# Side-chain substitutions in a minibinder against a CdiI immunity protein

Target, a bacterial CdiI immunity protein domain-containing protein: MAEIEALLFRHDPIGLNFEDNTDEYRSEAETIALRLPEASSVADVRRMAHEEFVRWFDAELAGPESRYTAIAQEVWRLWNSNGRST

Starting binder, 84 residues: SLEAERNRLLVELFKAARASGDQQLLVNVVKFMKGIPAGDPEAAMEYYNIVAADPSMGEHVKLMDRLRAAAEQVKEARRLGLPQ

In silico complex, binder last:
């Protein structure tokens, strides 16, 4: 979860990274992490990440699902690096 | 829907705060925004008051009033079990 929070802050899909506010995306990280056990692909993670950002920011600010492609790739790699399949 | 109108107003507020160039204002606006889906009305009201008092928001008093009313309508509808 903390690793997801940090990668969201680095990617900064909303434009809120002011350097010292490293917990800015904690809520998003928490809700994405809760859904990860149900993901079976990077595409699932991308959909989940986008849905959670829409929940927190509305669709207009969250932007299109494609904005979350790189985030999903990193989250998926992180999730699988803990010994989980695929 | 009541949630759709509230969300439209929140987006307008975010854009106004970003255009102001005031980083702390934008952080406080985001904290207000997130308090709503988090279900923390005390936190949301605290940040609403901070944002409403900010001099950069003086031109947007009507927006802040509309947003307060819209948020209360969603809260009341949810309390009564009505569609939002």
């Amino acid at each position: 979860m903390a690793e997801i929070e940090a990668l969201l802050f680095r990617h900064d899909p909303i434009g809120l990274n002011f350097e010292d506010n490293t917990d800015e995306y904690r809520s998003e990280a928490e809700t994405i992490a809760l859904r990860l056990p149900e993901a079976s692909s990077v595409a699932d993670v991308r959909r989940m990440a986008h849905e959670e950002f829409v929940r927190w920011f509305d669709a207009e600010l969250a932007g299109p699902e494609s904005r979350y492609t790189a985030i999903a790739q990193e989250v998926w790699r992180l999730w699988n690096s803990n010994g989980r399949s695929t | 829907s009541l949630e759709a109108e509230r969300n439209r107003l929140l987006v307008e507020l975010f854009k106004a705060a970003r255009a102001s160039g005031d980083q702390q204002l934008l952080v406080n606006v985001v904290k207000f925004m997130k308090g709503i889906p988090a279900g923390d009305p005390e936190a949301a009201m605290e940040y609403y008051n901070i944002v409403a008092a900010d001099p950069s928001m003086g031109e947007h008093v009507k927006l802040m009033d509309r947003l307060r009313a819209a948020a209360e309508q969603v809260k009341e509808a949810r309390r009564l079990g009505l569609p939002q």

The target site combined hydrophobic loop residues (I14, L16, F18) and helical residues (W56, F57, L61) with the acidic E24, E28, D58 and E60. The starting binder met it with V11, F14 and K15 of helix 1, and with Q23, L26, V27, V30, K34, P37 and A38 of helix 2. Binding was never measured; all structures and outcomes were computational predictions.

## The interface helices and helix 4

The first design combined K15→I and V27→I, and its predicted effect was to improve on the binding of the starting design. Position 15 gave up a salt bridge with target E60 and only grazed that residue, while position 27 stayed against target F18. The extra methyl group at 27 may have suited the aromatic ring, but the two effects were not separated. Both substitutions were carried forward.

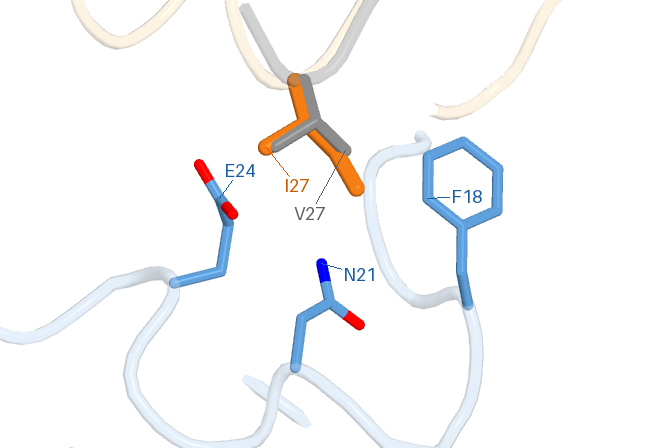
V27→I beside target F18, N21 and E24, with the old side chain gray, the new one orange and target residues blue. Throughout, dashed lines are the polar contacts of just the one model drawn; the text counts only contacts that most of the models share.

The design with L26→F and A38→I was expected to bind far less tightly than the best design so far. F26 reached target F18 as well as L16, and I38 remained on target W56. Binder N7 and K31 gained polar contacts, but binder R18 lost a hydrogen bond to the target I14 backbone, and V30 left target F57. The added bulk may have disturbed how the helices sat.

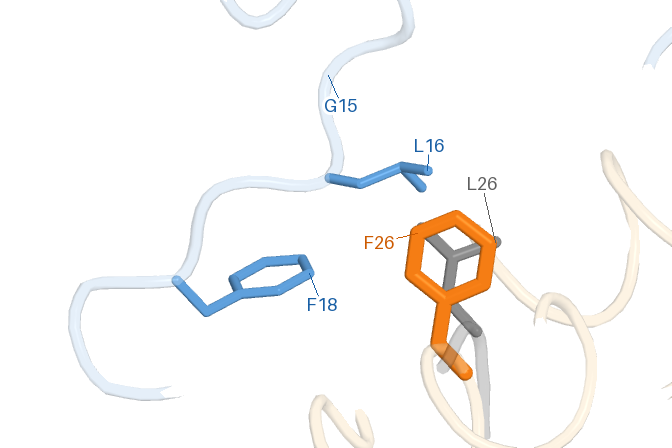
L26→F with target G15, L16 and F18.

The modeled complex suggested that R66→E tightened binding, and the substitution was kept. This helix 4 position had no stable target contact with either side chain, although I27 gained contact with target N21, and P37 with target R55. Any benefit was presumably indirect, and the contacts did not show how it arose.

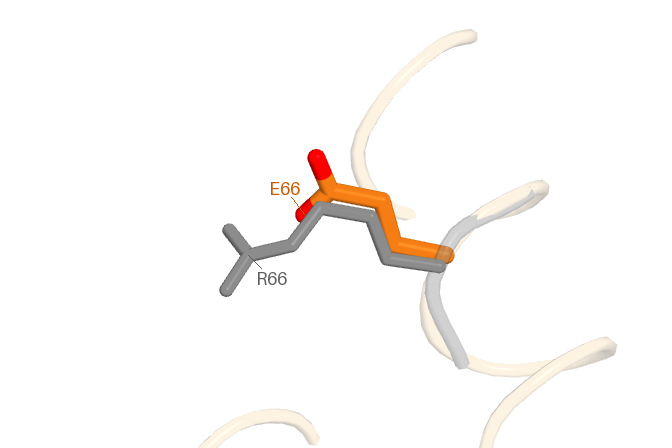
R66→E, with no target residue near enough to draw.

## The middle of the binding face

Together, I27→V and K34→Y greatly reduced predicted binding. I27 had rested on target F18 and N21. K34 had formed salt bridges with target E24 and E28, hydrogen-bonded to the E24 backbone and lain against W56 and F57. The variant could not be placed reliably on the target. Loss of the positive charge was a plausible cause, though the valine may have contributed.

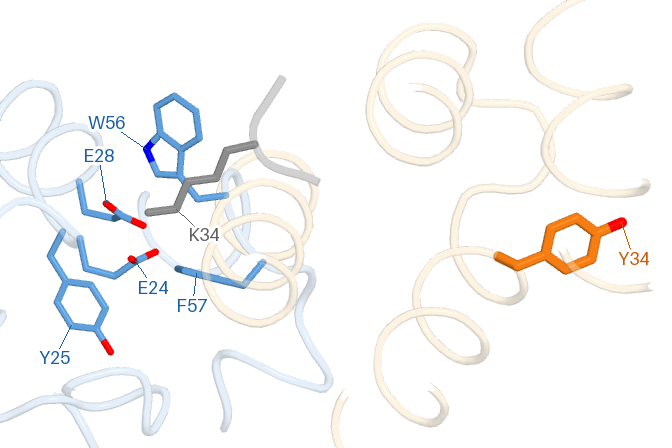
K34→Y, superimposed on the earlier design's pose, with target E24, Y25, E28, W56 and F57.

The F14→G design was expected to bind much more weakly than the best design so far. The binder's phenylalanine had nestled against target I14, L16 and L61, whereas glycine made no lasting contact and the binder adopted a different pose. The ring probably anchored helix 1, and glycine may also have destabilized that helix.

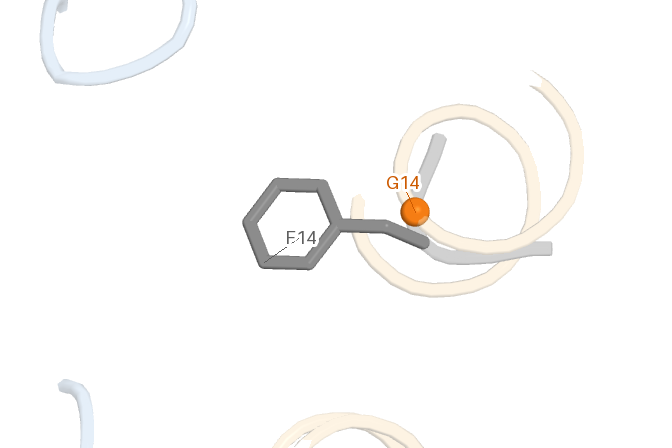
F14→G, with the old binder superimposed on the new pose and no target residue near enough to draw.

## The edges near target W56 and E60

Modeling indicated that P37→Q with A69→E strengthened binding, and both were retained. Q37 kept proline's contact with target W56 but lost its packing and backbone hydrogen bond with target R55. Position 69, in helix 4, had no steady contact before or after. Binder M33 gained target F57, while K34 lost both F57 and its salt bridge to E24. Removing proline may have relaxed helix 2, but neither substitution was tested alone.

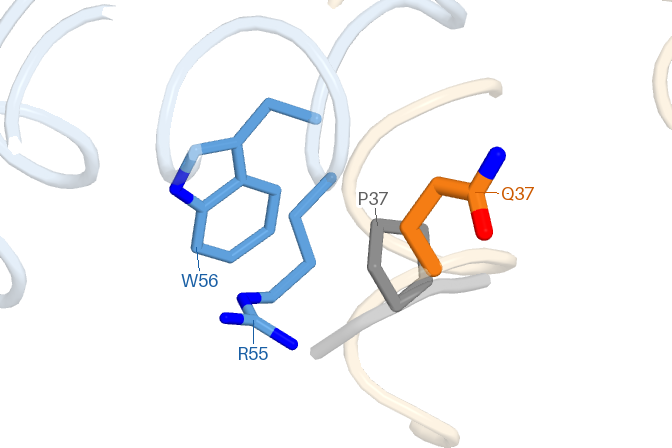
P37→Q with target R55 and W56.

The predicted effect of I15→S was to reduce binding. Isoleucine had only brushed target E60, and serine made no persistent contact. So small a contact hardly explained the loss, although a larger nonpolar side chain may have supported helix 1 or sheltered the interface edge.

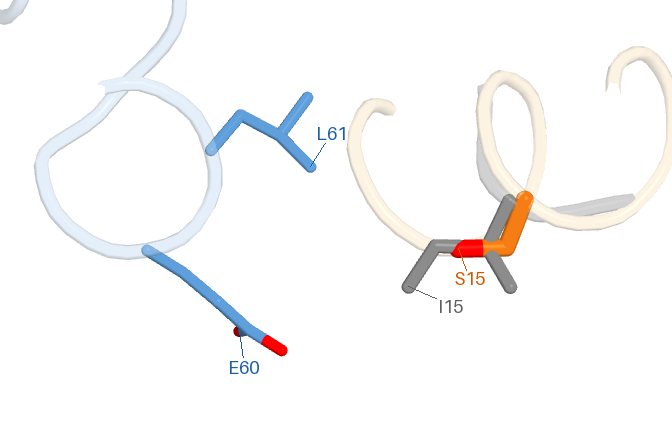
I15→S with target E60 and L61.

The Q37→Y design was expected to bind far less tightly than the best design so far. Tyrosine kept the contact with target W56 and added F57, so touching more of the target was no guarantee of improvement. Its rigid ring may have fitted this edge less comfortably than flexible glutamine.

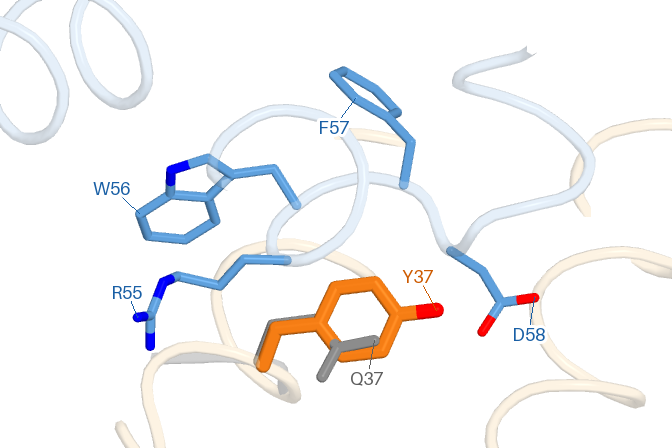
Q37→Y with target R55, W56, F57 and D58.

## The hydrophobic surface and its polar border

The modeled complex suggested that V11→I with L26→V loosened binding sharply. I11 kept target D58 and L61 but lost E60, and V26 kept target F18 but lost L16. Although both exchanges were conservative, crowding at 11, shorter reach at 26 or both could have spoiled the fit.

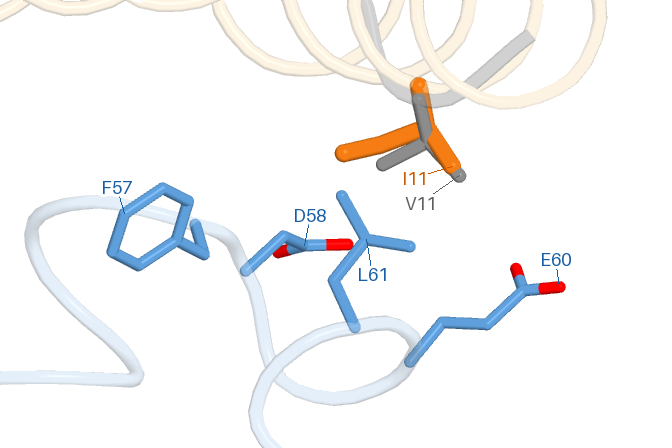
V11→I with target F57, D58, E60 and L61.

V30→H greatly reduced predicted binding. Histidine preserved valine's contacts with target L16 and F57 and added a hydrogen bond to target E24, while binder K34 lost its bond to the E24 backbone. A larger, polar ring probably suited this hydrophobic spot poorly and may have interfered with the lysine.

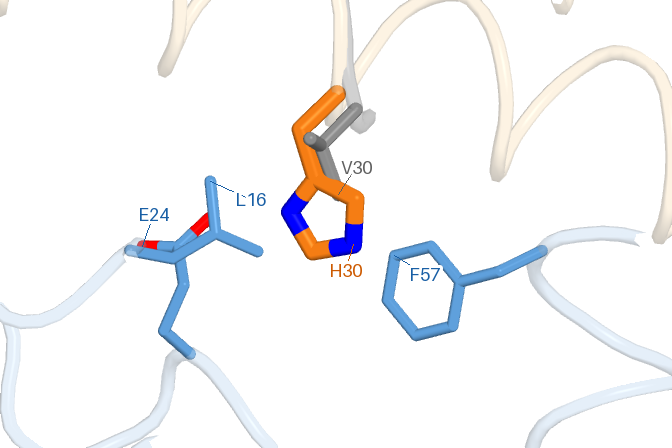
V30→H with target L16, E24 and F57.

The design carrying I15→V and Q37→A was expected to bind less tightly than the best design so far. V15 lost the marginal contact with target E60, while A37 still lay against target W56. Both side chains became smaller, and either could have accounted for the decline.

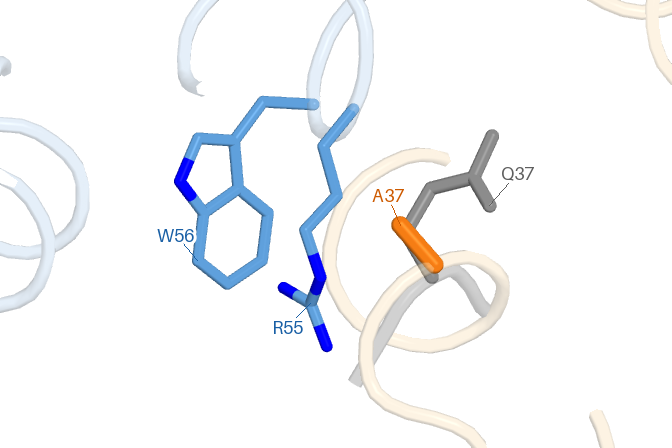
Q37→A with target R55 and W56.

In the modeled complex, Q23→A with L26→V weakened binding. Both positions still touched target F18, and binder R18 regained its hydrogen bond to the target I14 backbone, but V26 again failed to reach target L16. This repeated loss suggested that leucine's length mattered, although L26→V was never examined alone.

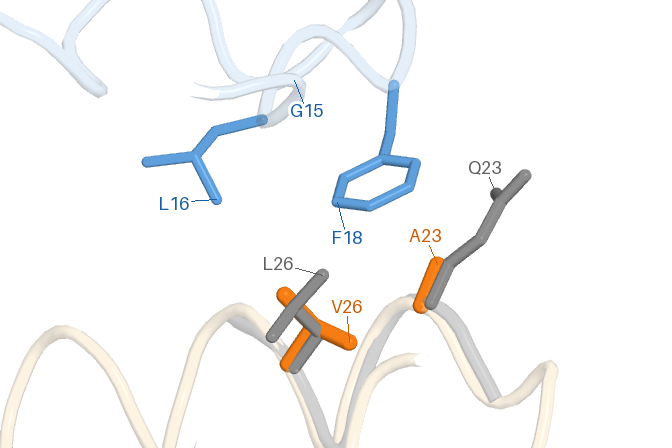
L26→V and Q23→A with target G15, L16 and F18.

## Around target E24, F18 and L61

The combined effect of V11→F and K34→R was a large fall in predicted binding. F11 touched target E60 and L61 but lost D58, which binder N7 now contacted. R34 kept lysine's interactions and added a salt bridge to target E24, while I27 lost target N21. With the charge preserved, excess bulk at one or both positions seemed the likelier problem.

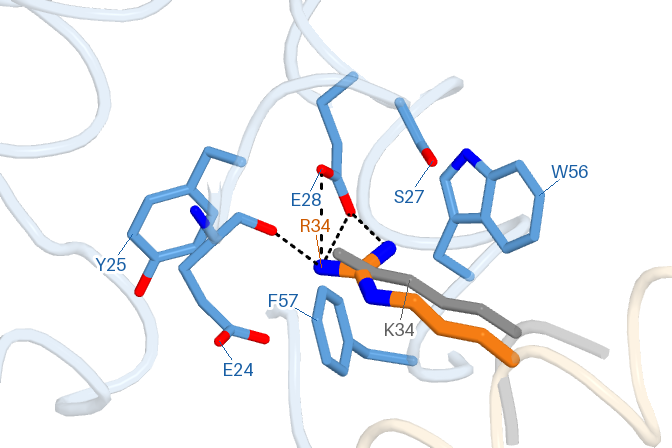
K34→R with target E24, Y25, S27, E28, W56 and F57.

With I27→V and Q37→R, the binder was expected to hold the target less tightly than the best design so far. V27 retained target F18 but lost N21. R37 stayed on target W56 and added a hydrogen bond to the R55 backbone, which was apparently too little to offset the costs of the pair.

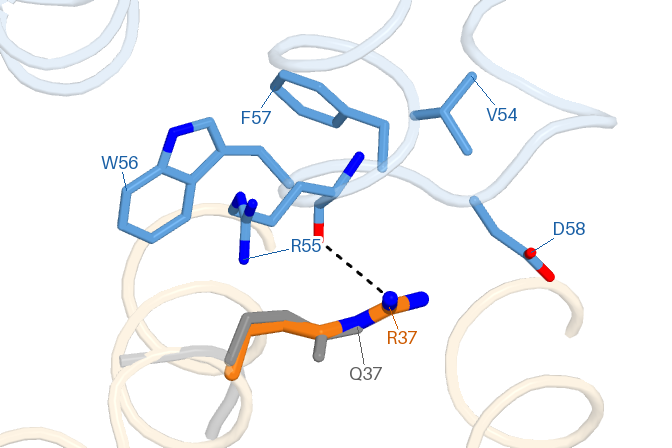
Q37→R with target V54, R55, W56, F57 and D58.

Modeling suggested that Q23→L with K34→N loosened binding severely, and no reliable placement emerged. Q23 had lain against target F18, and K34 had engaged target E24, E28 and W56. Short, neutral asparagine could not supply a salt bridge. Both designs lacking a positive charge at 34 had thus lost a defined pose, which implicated that charge, though each carried a second substitution.

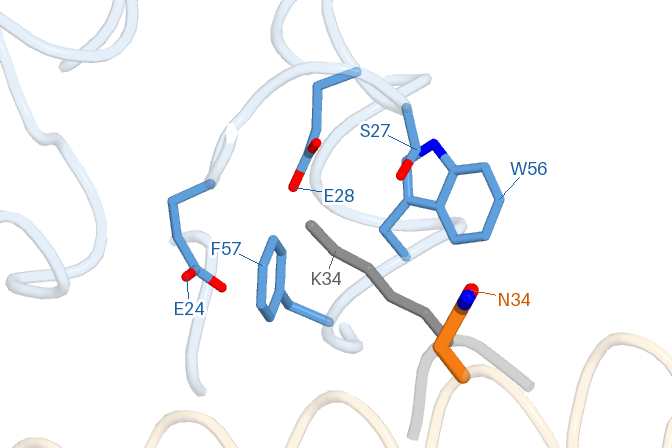
K34→N, superimposed on the earlier design's pose, with target E24, S27, E28, W56 and F57.

Pairing V11→I with Q23→Y strongly reduced predicted binding. I11 still met target D58, E60 and L61, and Y23 still met target F18, so the contacts did not explain the result. Every design that enlarged position 11 had fared much worse, but always alongside another change.

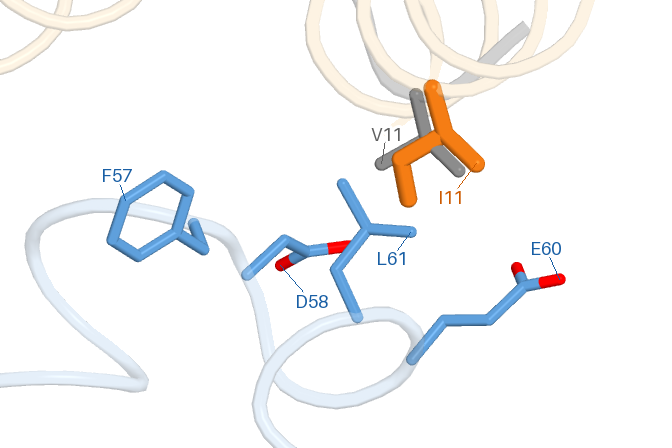
V11→I with target F57, D58, E60 and L61.

The design with I27→V and M33→L was expected to bind more weakly than the best design so far. L33 preserved methionine's contact with target F57, which binder K34 also regained, but V27 once more lost target N21. This was consistent with a preference for isoleucine at 27, without excluding a cost from the branched leucine at 33.

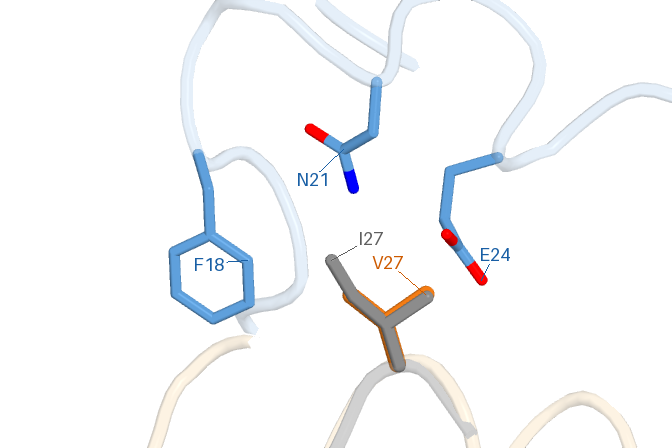
I27→V with target F18, N21 and E24.

The modeled complex suggested that I27→M with Q37→L greatly loosened binding. M27 kept target F18 and N21, whereas L37 traded target W56 for F57. Binder V30 lost F57, even as M33 gained target L61 and K34 recovered F57 and the E24 salt bridge. Helix 2 may have settled less favorably, through either substitution.

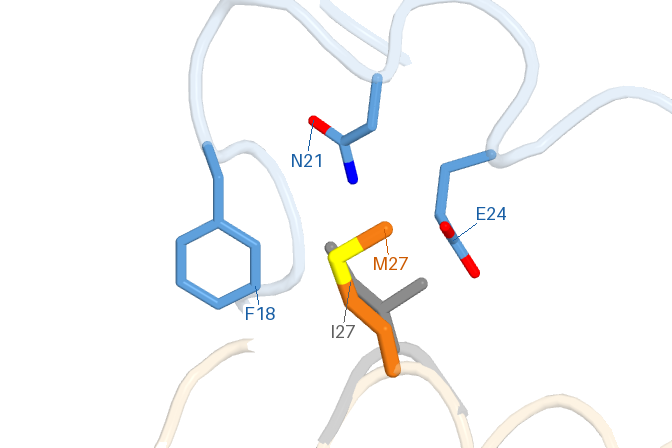
I27→M with target F18, N21 and E24.

## The interface as a whole

The best design overall carried K15→I, V27→I, P37→Q, R66→E and A69→E. It had a confidently modeled interface and was predicted to bind far better than the starting design.

Final binder: SLEAERNRLLVELFIAARASGDQQLLINVVKFMKGIQAGDPEAAMEYYNIVAADPSMGEHVKLMDELREAAEQVKEARRLGLPQ

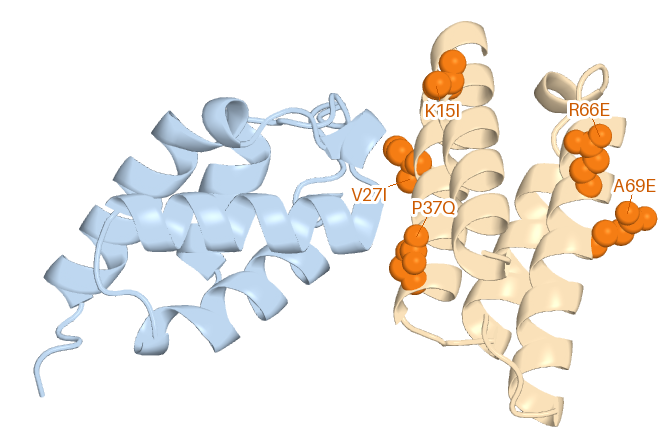
The whole final complex, with the target pale blue, the binder pale orange and side chains that differ from the start as orange spheres.

The predictions favored a closely fitted hydrophobic face on the binder. The clearest evidence, from single substitutions, supported aromatic F14 against target I14, L16 and L61, and small, nonpolar V30 against target L16 and F57. Paired substitutions pointed, less certainly, to compact valine at 11, leucine at 26 to span target L16 and F18, and isoleucine at 27 to reach target F18 and N21. They also pointed to lysine at 34, whose charge met target E28 and whose long side chain lay against W56.

Around this center, the predictions favored isoleucine at binder position 15 and glutamine at 37, with Q23, M33 and A38 left in place, and glutamate at 66 away from the interface. They argued against removing the ring at 14 or the charge at 34, putting histidine at 30, and introducing aromatic bulk at 11, 23, 26 or 37, even where the change produced extra contacts.